# Designing a minibinder for a hexapeptide repeat protein

A site made of strands and loops poses a mixed chemical problem: backbone groups need hydrogen-bond partners, while oily and charged side chains need quite different neighbours. Here the site belongs to a bacterial transferase hexapeptide repeat protein from Gammaproteobacteria. All structures and binding outcomes are computed, not measured.

Target sequence: MNFLIKKIIIKIFKITRVLAYSYISDQKLKCKKLQPVLVKGDGVININSSVTFGVERSNHFFTSYAYIDSRGKSSSISIDKNCVFNNSATIISDHEKITIGENCIFGSNLEIINSDFHKLYNSNAIKRKK

Starting binder: GMLRVRSSDHFAESRDDVEETDTTRRSRFPIESGDKTYRFAVETDLRTGAYVVTVSAPDDPEVNGRTVRARS

In silico complex, binder last:
Amino acid sequence: MNFLIKKIIIKIFKITRVLAYSYISDQKLKCKKLQPVLVKGDGVININSSVTFGVERSNHFFTSYAYIDSRGKSSSISIDKNCVFNNSATIISDHEKITIGENCIFGSNLEIINSDFHKLYNSNAIKRKK
Amino acid sequence: GMLRVRSSDHFAESRDDVEETDTTRRSRFPIESGDKTYRFAVETDLRTGAYVVTVSAPDDPEVNGRTVRARS
Repeated sequence: MNFLIKKIIIKIFKITRVLAYSYISDQKLKCKKLQPVLVKGDGVININSSVTFGVERSNHFFTSYAYIDSRGKSSSISIDKNCVFNNSATIISDHEKITIGENCIFGSNLEIINSDFHKLYNSNAIKRKK
Repeated sequence: GMLRVRSSDHFAESRDDVEETDTTRRSRFPIESGDKTYRFAVETDLRTGAYVVTVSAPDDPEVNGRTVRARS
């Protein structure tokens, strides 16, 4: 039964990656991790348990991870209930607060970054000055 | 600091605020950064996948009203 063996291998690969990234993270998150979530920083992170990271039927589900970094004790990242982040999300708050409201769905390769990256504008981004 | 928000496919939407016709899909959602609120309005052309994002940020006059267009 090659079909059953494939399902077992895939499940082990998914679970192992999620657990490994959770183990090496600086903080633990109680949310739905369909793909790995790497958490860095000593800032506050308040992510509702109903929030989901990863979409299995989307590009890079098996090769990417979500990166969440709250830099500095004065920093915070808050994500309200029922938000869904497609694969490869990056959220970085640098000594500031980021709050994302409830019931949002974000596409793949999301970047929400409020650090001083003065030279990192591109054509697919909303150009905003903090 | 500077707030940068981008995505490489369907940008984003709020499930509470979606309007869809045969040709377009519109949604609005907020992101707060620091003490400022940035309200995004996303309109997607369903036939091409192209989208337009408009930002309303009364507390940030330099950004308020800016529009970004992209193809997906």

Each design makes swaps in the baseline, the best binder so far. Binder positions run from 1 to 72, and every higher-numbered residue belongs to the target.

## R to Y at position 6, E to Q at 32, R to E at 66

Q: R6 forms a salt bridge with target E111, E32 pairs backbones with T99, and R66 grazes K127. If the baseline acquires these swaps, which way does binding move?

A: Probably nowhere; predicted binding stays flat, and the baseline stands. Y6 and Q32 keep their backbone bonds, but the salt bridge goes, E66 has no steady partner, and the binder shifts. Opposing effects may cancel.

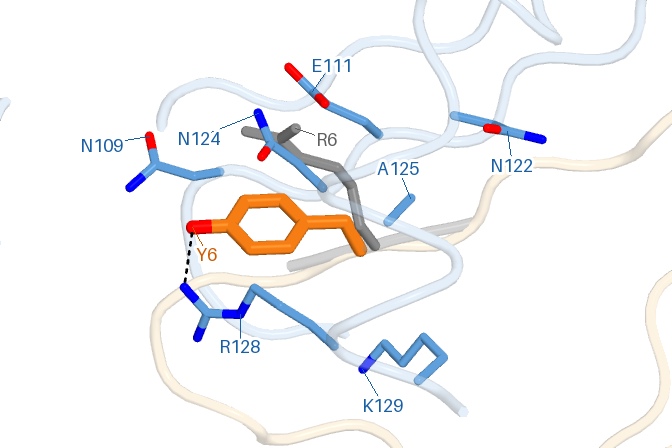
R to Y at position 6 near target E111, with the old side chain gray, the new orange and target residues blue. Throughout, dashed lines are the polar contacts of just the one model drawn; the discussion ignores those that don't recur across predictions.

## G to L at position 1, M to S at 2, E to D at 13

Q: G1 and M2 brush the target around N114, while E13 pairs backbones with I105. Does this variant hold on more tightly?

A: Seemingly not; its predicted grip loosens, so the swaps are discarded. The binder cannot be placed reliably, leaving the cause unclear.

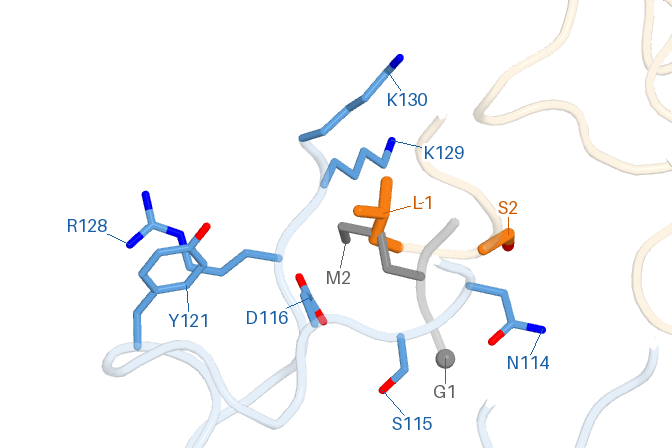
G to L at position 1 and M to S at 2, near target N114, S115 and D116.

## E to M at position 13

Q: E13 meets target I105 through a backbone bond. Does methionine strengthen binding?

A: No, predicted binding stays about the same, and the baseline is unchanged. M13 keeps the bond and rests against I105, but S8 loses hydrogen bonds to S108, perhaps offsetting the added oily contact.

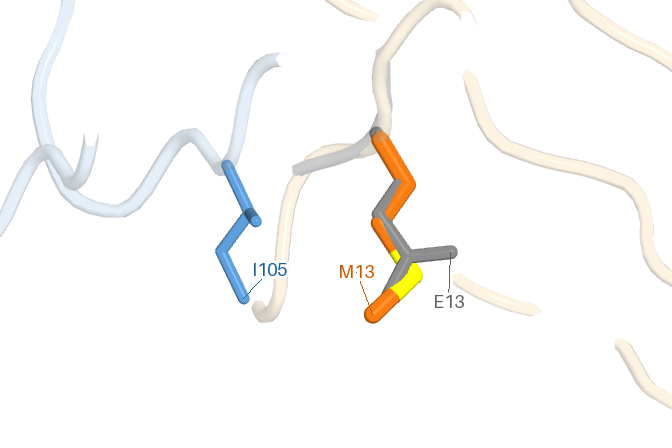
E to M at position 13, beside target I105.

## E to K at position 32

Q: Strand residue E32 lies against target T99 and bonds to its backbone. Would skipping this swap mean missing a better binder?

A: Yes, keep it; it is predicted to bind better and becomes the baseline. K32 makes the same contacts, so they do not explain the gain. A positive charge may suit a target stretch carrying acidic E96 and E102.

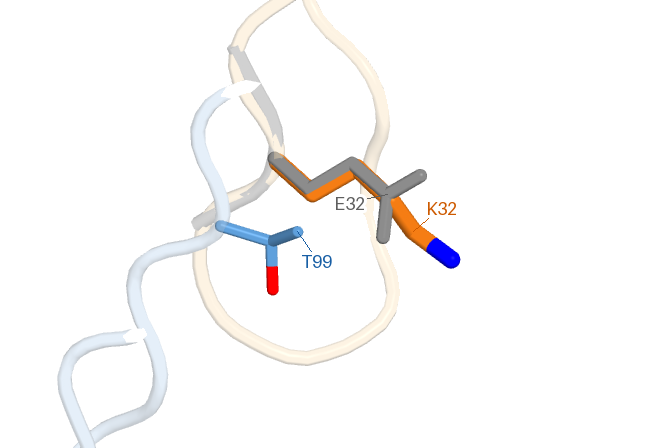
E to K at position 32, beside target T99.

## M to R at position 2, S to N at 33

Q: M2 pairs backbones with target S115 and touches K127, while S33 hydrogen-bonds to N114. With both swaps, where does binding go?

A: Upward, the prediction says, and both join the baseline. R2 lies against K129 and K130, N33 keeps the N114 bond, and I31 now meets I112. That oily contact may help, but neither swap can be credited alone.

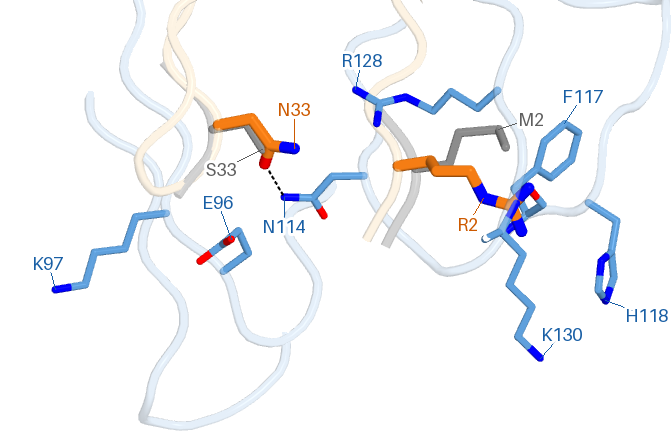
M to R at position 2 and S to N at 33, with target N114 and K130.

## S to T at position 8, N to D at 33, E to R at 62

Q: S8 bonds to target S108 and N109, N33 bonds to N114, and E62 touches K129. Is this variant's hold tighter?

A: Seemingly not; its modelled grip slackens, and the baseline stays. T8 preserves its bonds, but D33 sits near acidic E96 and R62 leaves K129. Like-charge repulsion at either place could be responsible.

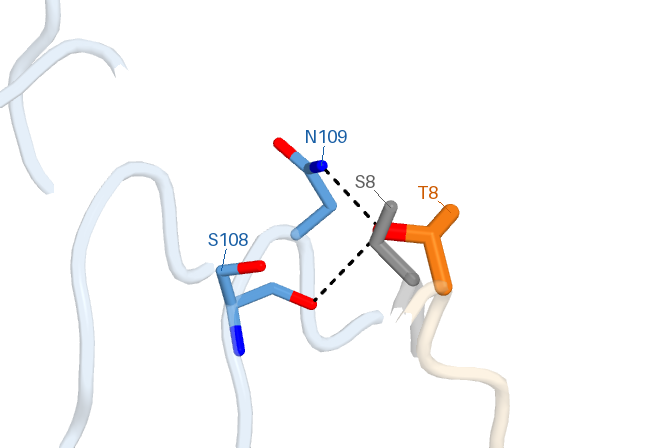
S to T at position 8, beside target S108 and N109.

## K to E at position 32

Q: K32 touches target T99 and pairs with its backbone. Does restoring glutamate strengthen binding?

A: No, computed binding weakens, so K32 remains. The contacts again stay the same. Lysine beats glutamate in both directions of the swap, which supports a longer-range charge effect.

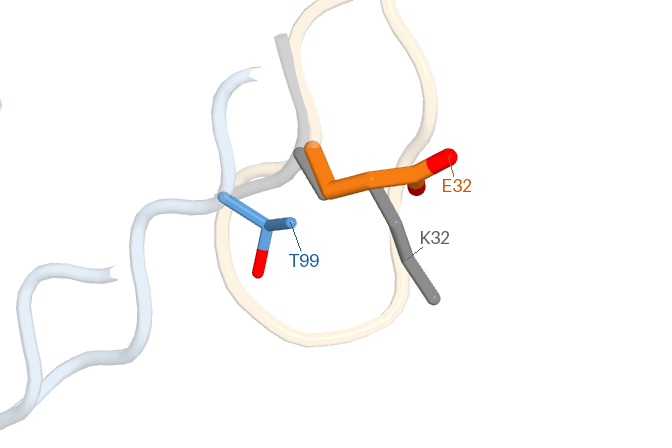
K to E at position 32, beside target T99.

## R to Y at position 6, R to E at 66

Q: R6 has its salt bridge to target E111, and R66 has no lasting contact. I'm tempted to drop this design. Would I miss a better binder?

A: No, drop it; predicted binding declines. Y6 keeps the backbone bond but loses the charge pair, a plausible cause since E66 also lacks a partner. Earlier, removing the acid at position 32 may have masked this pair's cost.

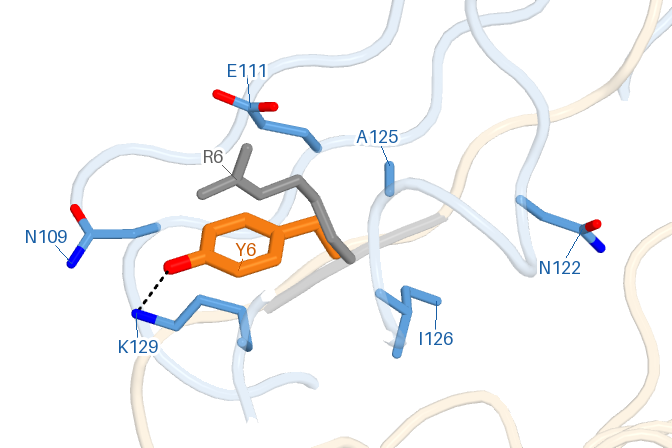
R to Y at position 6, near target N109 and E111.

## R to E at position 4

Q: R4 forms a salt bridge with target E111 and pairs backbones with I113. If it becomes glutamate, which way does binding move?

A: Downward, by prediction, so R4 stays. The backbone bond survives, but the salt bridge does not. An acid is probably a poor neighbour for E111.

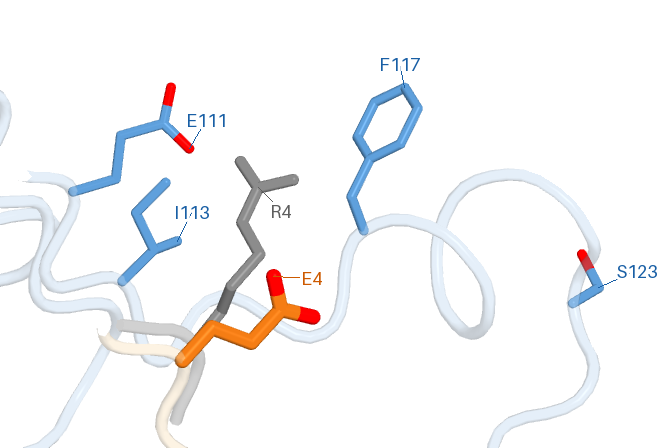
R to E at position 4, near target E111 and I113.

## E to M at position 13, P to A at 30, R to E at 66

Q: E13 bonds to the backbone of target I105, P30 skims T99 through G101, and R66 has no steady partner. Does this variant grip more tightly?

A: Seemingly yes; predicted binding improves, and all three enter the baseline. No new contact explains why. Replacing proline, which lacks a backbone NH, may steady its strand. M13 alone was neutral earlier, but A30 and E66 are never tested singly.

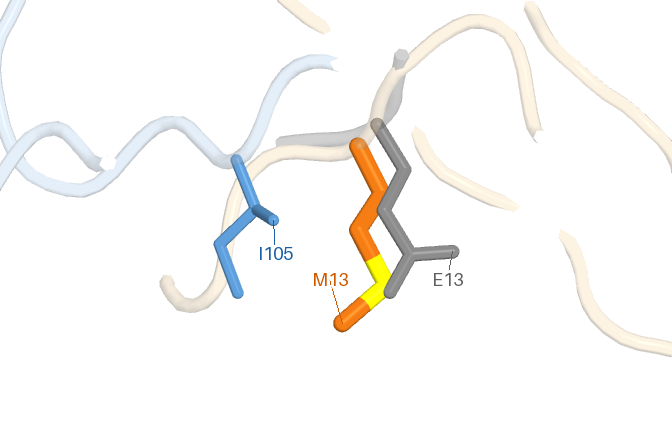
E to M at position 13, next to target I105.

## R to A at position 15

Q: Loop residue R15 lies against target N82 and I105 and bonds to the backbones of N82 and N103. Does alanine strengthen binding?

A: No, modelled binding gets weaker, and R15 is retained. A15 keeps only the N103 backbone bond, and the binder shifts. Arginine's long stem and hydrogen-bonding tip probably anchor this loop.

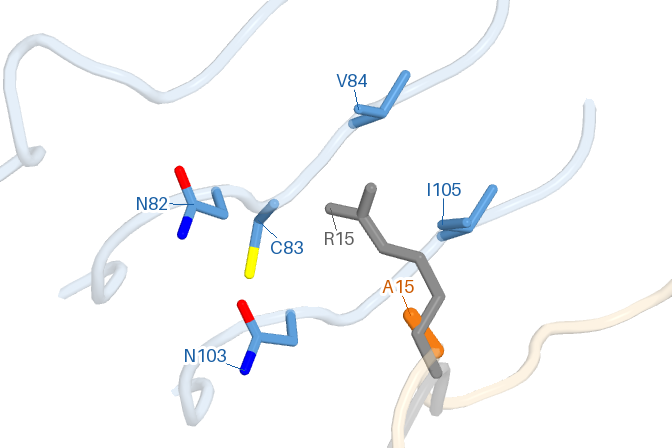
R to A at position 15, with target N82, N103 and I105.

## M to N at position 13, D to N at 16

Q: M13 pairs backbones with target I105, while D16 bonds to N103 near acidic E102. Would omitting this design sacrifice a better binder?

A: No, omit it; predicted binding falls sharply. Both asparagines only graze the target, the binder moves, and F11 and R15 lose bonds to G107 and N82. Asparagine's weak strand preference may unsettle position 13, outweighing any relief of repulsion at 16.

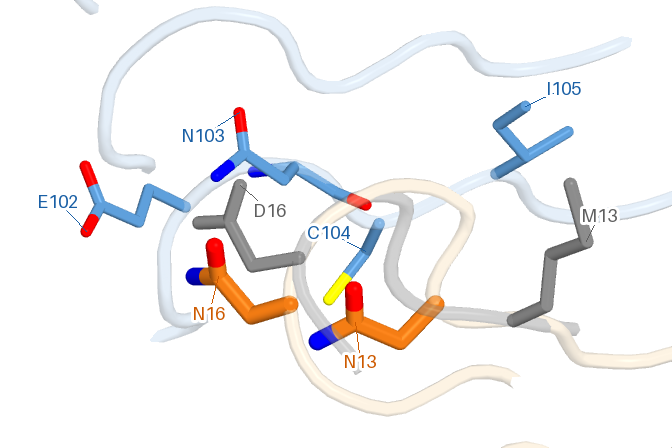
M to N at position 13 and D to N at 16, along target E102 through I105.

## G to T at position 1, N to Q at 33

Q: G1 brushes target N114 and D116, and N33 hydrogen-bonds to N114. Suppose the baseline takes both swaps: where does binding head?

A: Steeply downward in the prediction, so neither is kept. T1 presses on N114, while Q33 loses that partner and meets E96. Glutamine may be too long for the bond, or threonine may crowd it out.

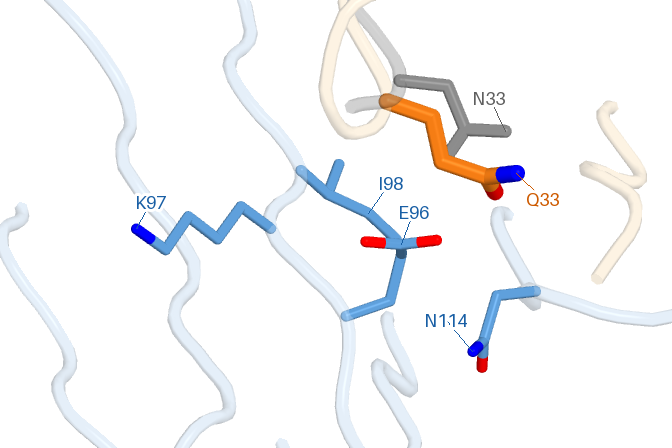
N to Q at position 33, near target E96 and N114.

## D to P at position 9, F to D at 11, F to Y at 29

Q: D9 bonds to target S108, F11 pairs backbones with G107, and F29 rests on F106. Does this variant hold more firmly?

A: Seemingly not; its predicted grip loosens greatly, and the baseline stands. No dependable bound arrangement emerges. Proline may distort the loop, or the other swaps may make oily spots too polar.

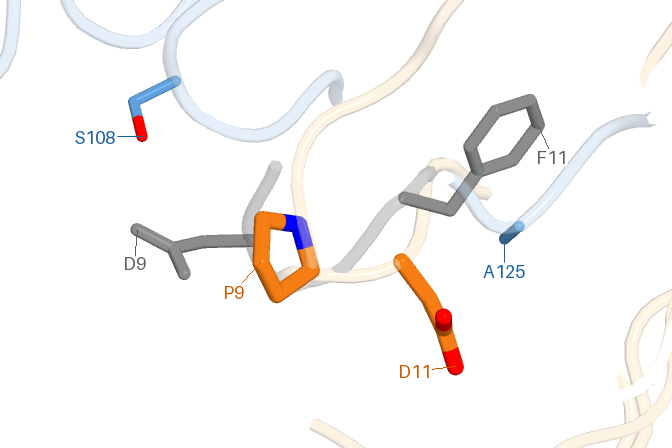
D to P at position 9 and F to D at 11, with target S108 and A125.

## R to Q at position 4, A to S at 30

Q: In this baseline, R4 shows only its backbone bond to target I113, and A30 skims T99 and G101. Do these swaps strengthen binding?

A: No, computed binding weakens, and both are set aside. Q4 keeps the bond and adds contact with F117, while S30 remains marginal. The contacts give no clear cause, though losing positive charge near E111 would fit both replacements of R4.

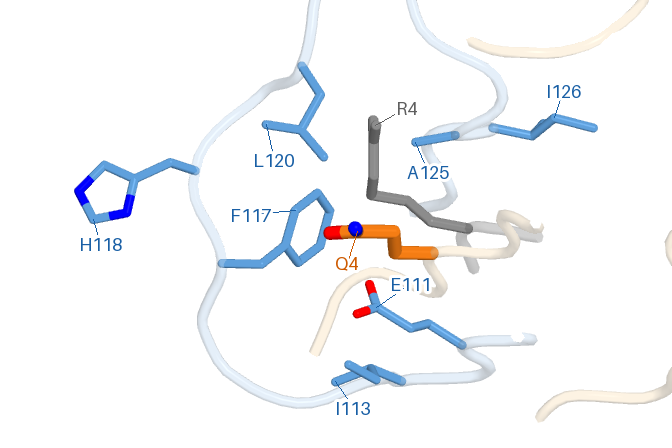
R to Q at position 4, near target E111, I113 and F117.

## S to N at position 7

Q: Loop residue S7 bonds to the backbone of target S108 and touches L110. If I pass over asparagine, do I miss a better binder?

A: No, leave it out; expected binding declines. N7 still touches L110 but bonds to G107 instead. Accommodating a larger polar group may strain the loop.

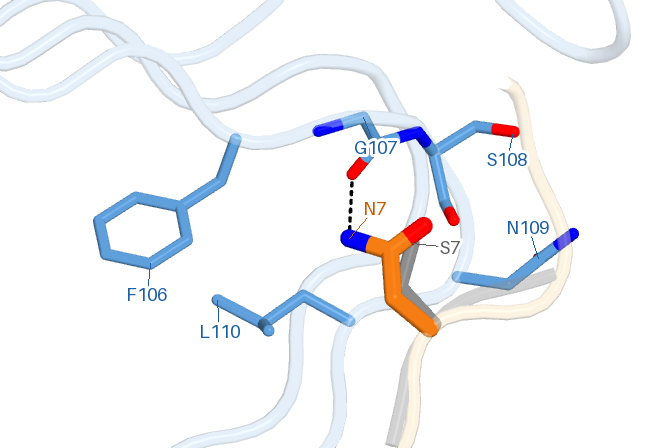
S to N at position 7, near target G107, S108 and L110.

## S to L at position 7

Q: S7 still bonds to target S108 beside L110. If leucine takes its place, which way does binding move?

A: Strongly upward in the prediction, making this the baseline. L7 only grazes L110, so direct packing hardly explains the gain. Positions 7 to 9 lose hydrogen bonds, while G1 and R15 gain them to the backbones of N114 and N103. Unlike polar serine or asparagine, leucine may let the loop settle so that flanking segments fit better.

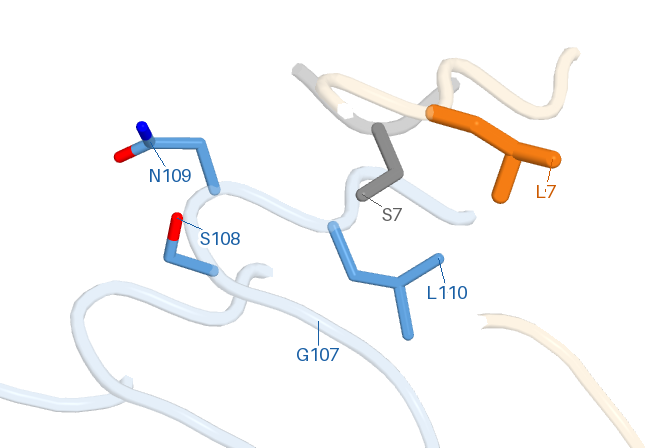
S to L at position 7, near target S108 and L110.

## D to S at position 16, K to N at 32, N to T at 33

Q: D16 bonds to target N103, K32 lies against T99, and N33 bonds to N114. Does this variant cling more tightly?

A: Seemingly not; its modelled grip is far looser, and the baseline stays. T33 keeps the N114 bond and adds one to K97, but S16 loses its bond and N32 retains only backbone pairing. The newly gained G1 and R15 bonds vanish too. Several losses probably add up.

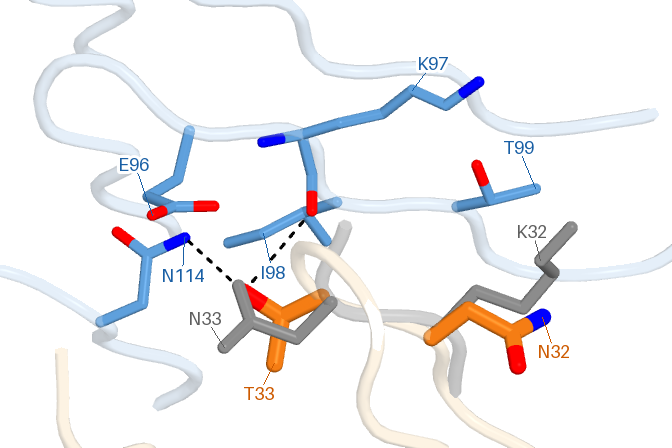
K to N at position 32 and N to T at 33, with target K97, T99 and N114.

## The resulting binder

The best design overall is the one that adds S to L at position 7. It also carries R2, M13, A30, K32, N33 and E66, and is predicted to bind far better than the start, with a confidently modelled interface.

Final sequence: GRLRVRLSDHFAMSRDDVEETDTTRRSRFAIKNGDKTYRFAVETDLRTGAYVVTVSAPDDPEVNGETVRARS

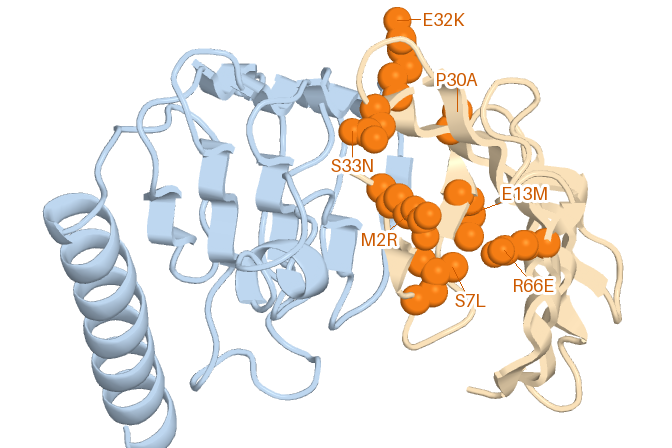
The final complex, with the target pale blue, the binder pale orange and side chains that differ from the start as orange spheres.

## What this target wants

The predictions favor backbone pairing along the target's strands and adjoining loops. Binder positions 1, 4, 6, 11, 13 and 15 pair with target N114, I113, E111, G107, I105 and N103, respectively, while 32 and 34 pair with T99 and K97. Nonpolar side chains complete the fit, with V5 and I31 against I112, and A12 and F29 against F106.

Single swaps favor arginine at 4 near acidic E111, leucine at 7, a long hydrogen-bonding arginine at 15, and lysine over glutamate at 32. Combined swaps suggest, less firmly, keeping arginine at 6, aspartate at 16 for N103, and asparagine at 33 for N114. Position 13 accepts methionine or glutamate.

The predictions disfavor acids at 4 and 32, asparagine at 7 and alanine at 15. Bulk at 1, aspartate or asparagine at 13, aspartate or glutamine at 33, and the joint change at 9, 11 and 29 also warrant caution, though each appears only alongside other swaps. Overall, preserving the backbone pairing and matching nearby charges seem to matter more than giving every loop side chain a hydrogen bond.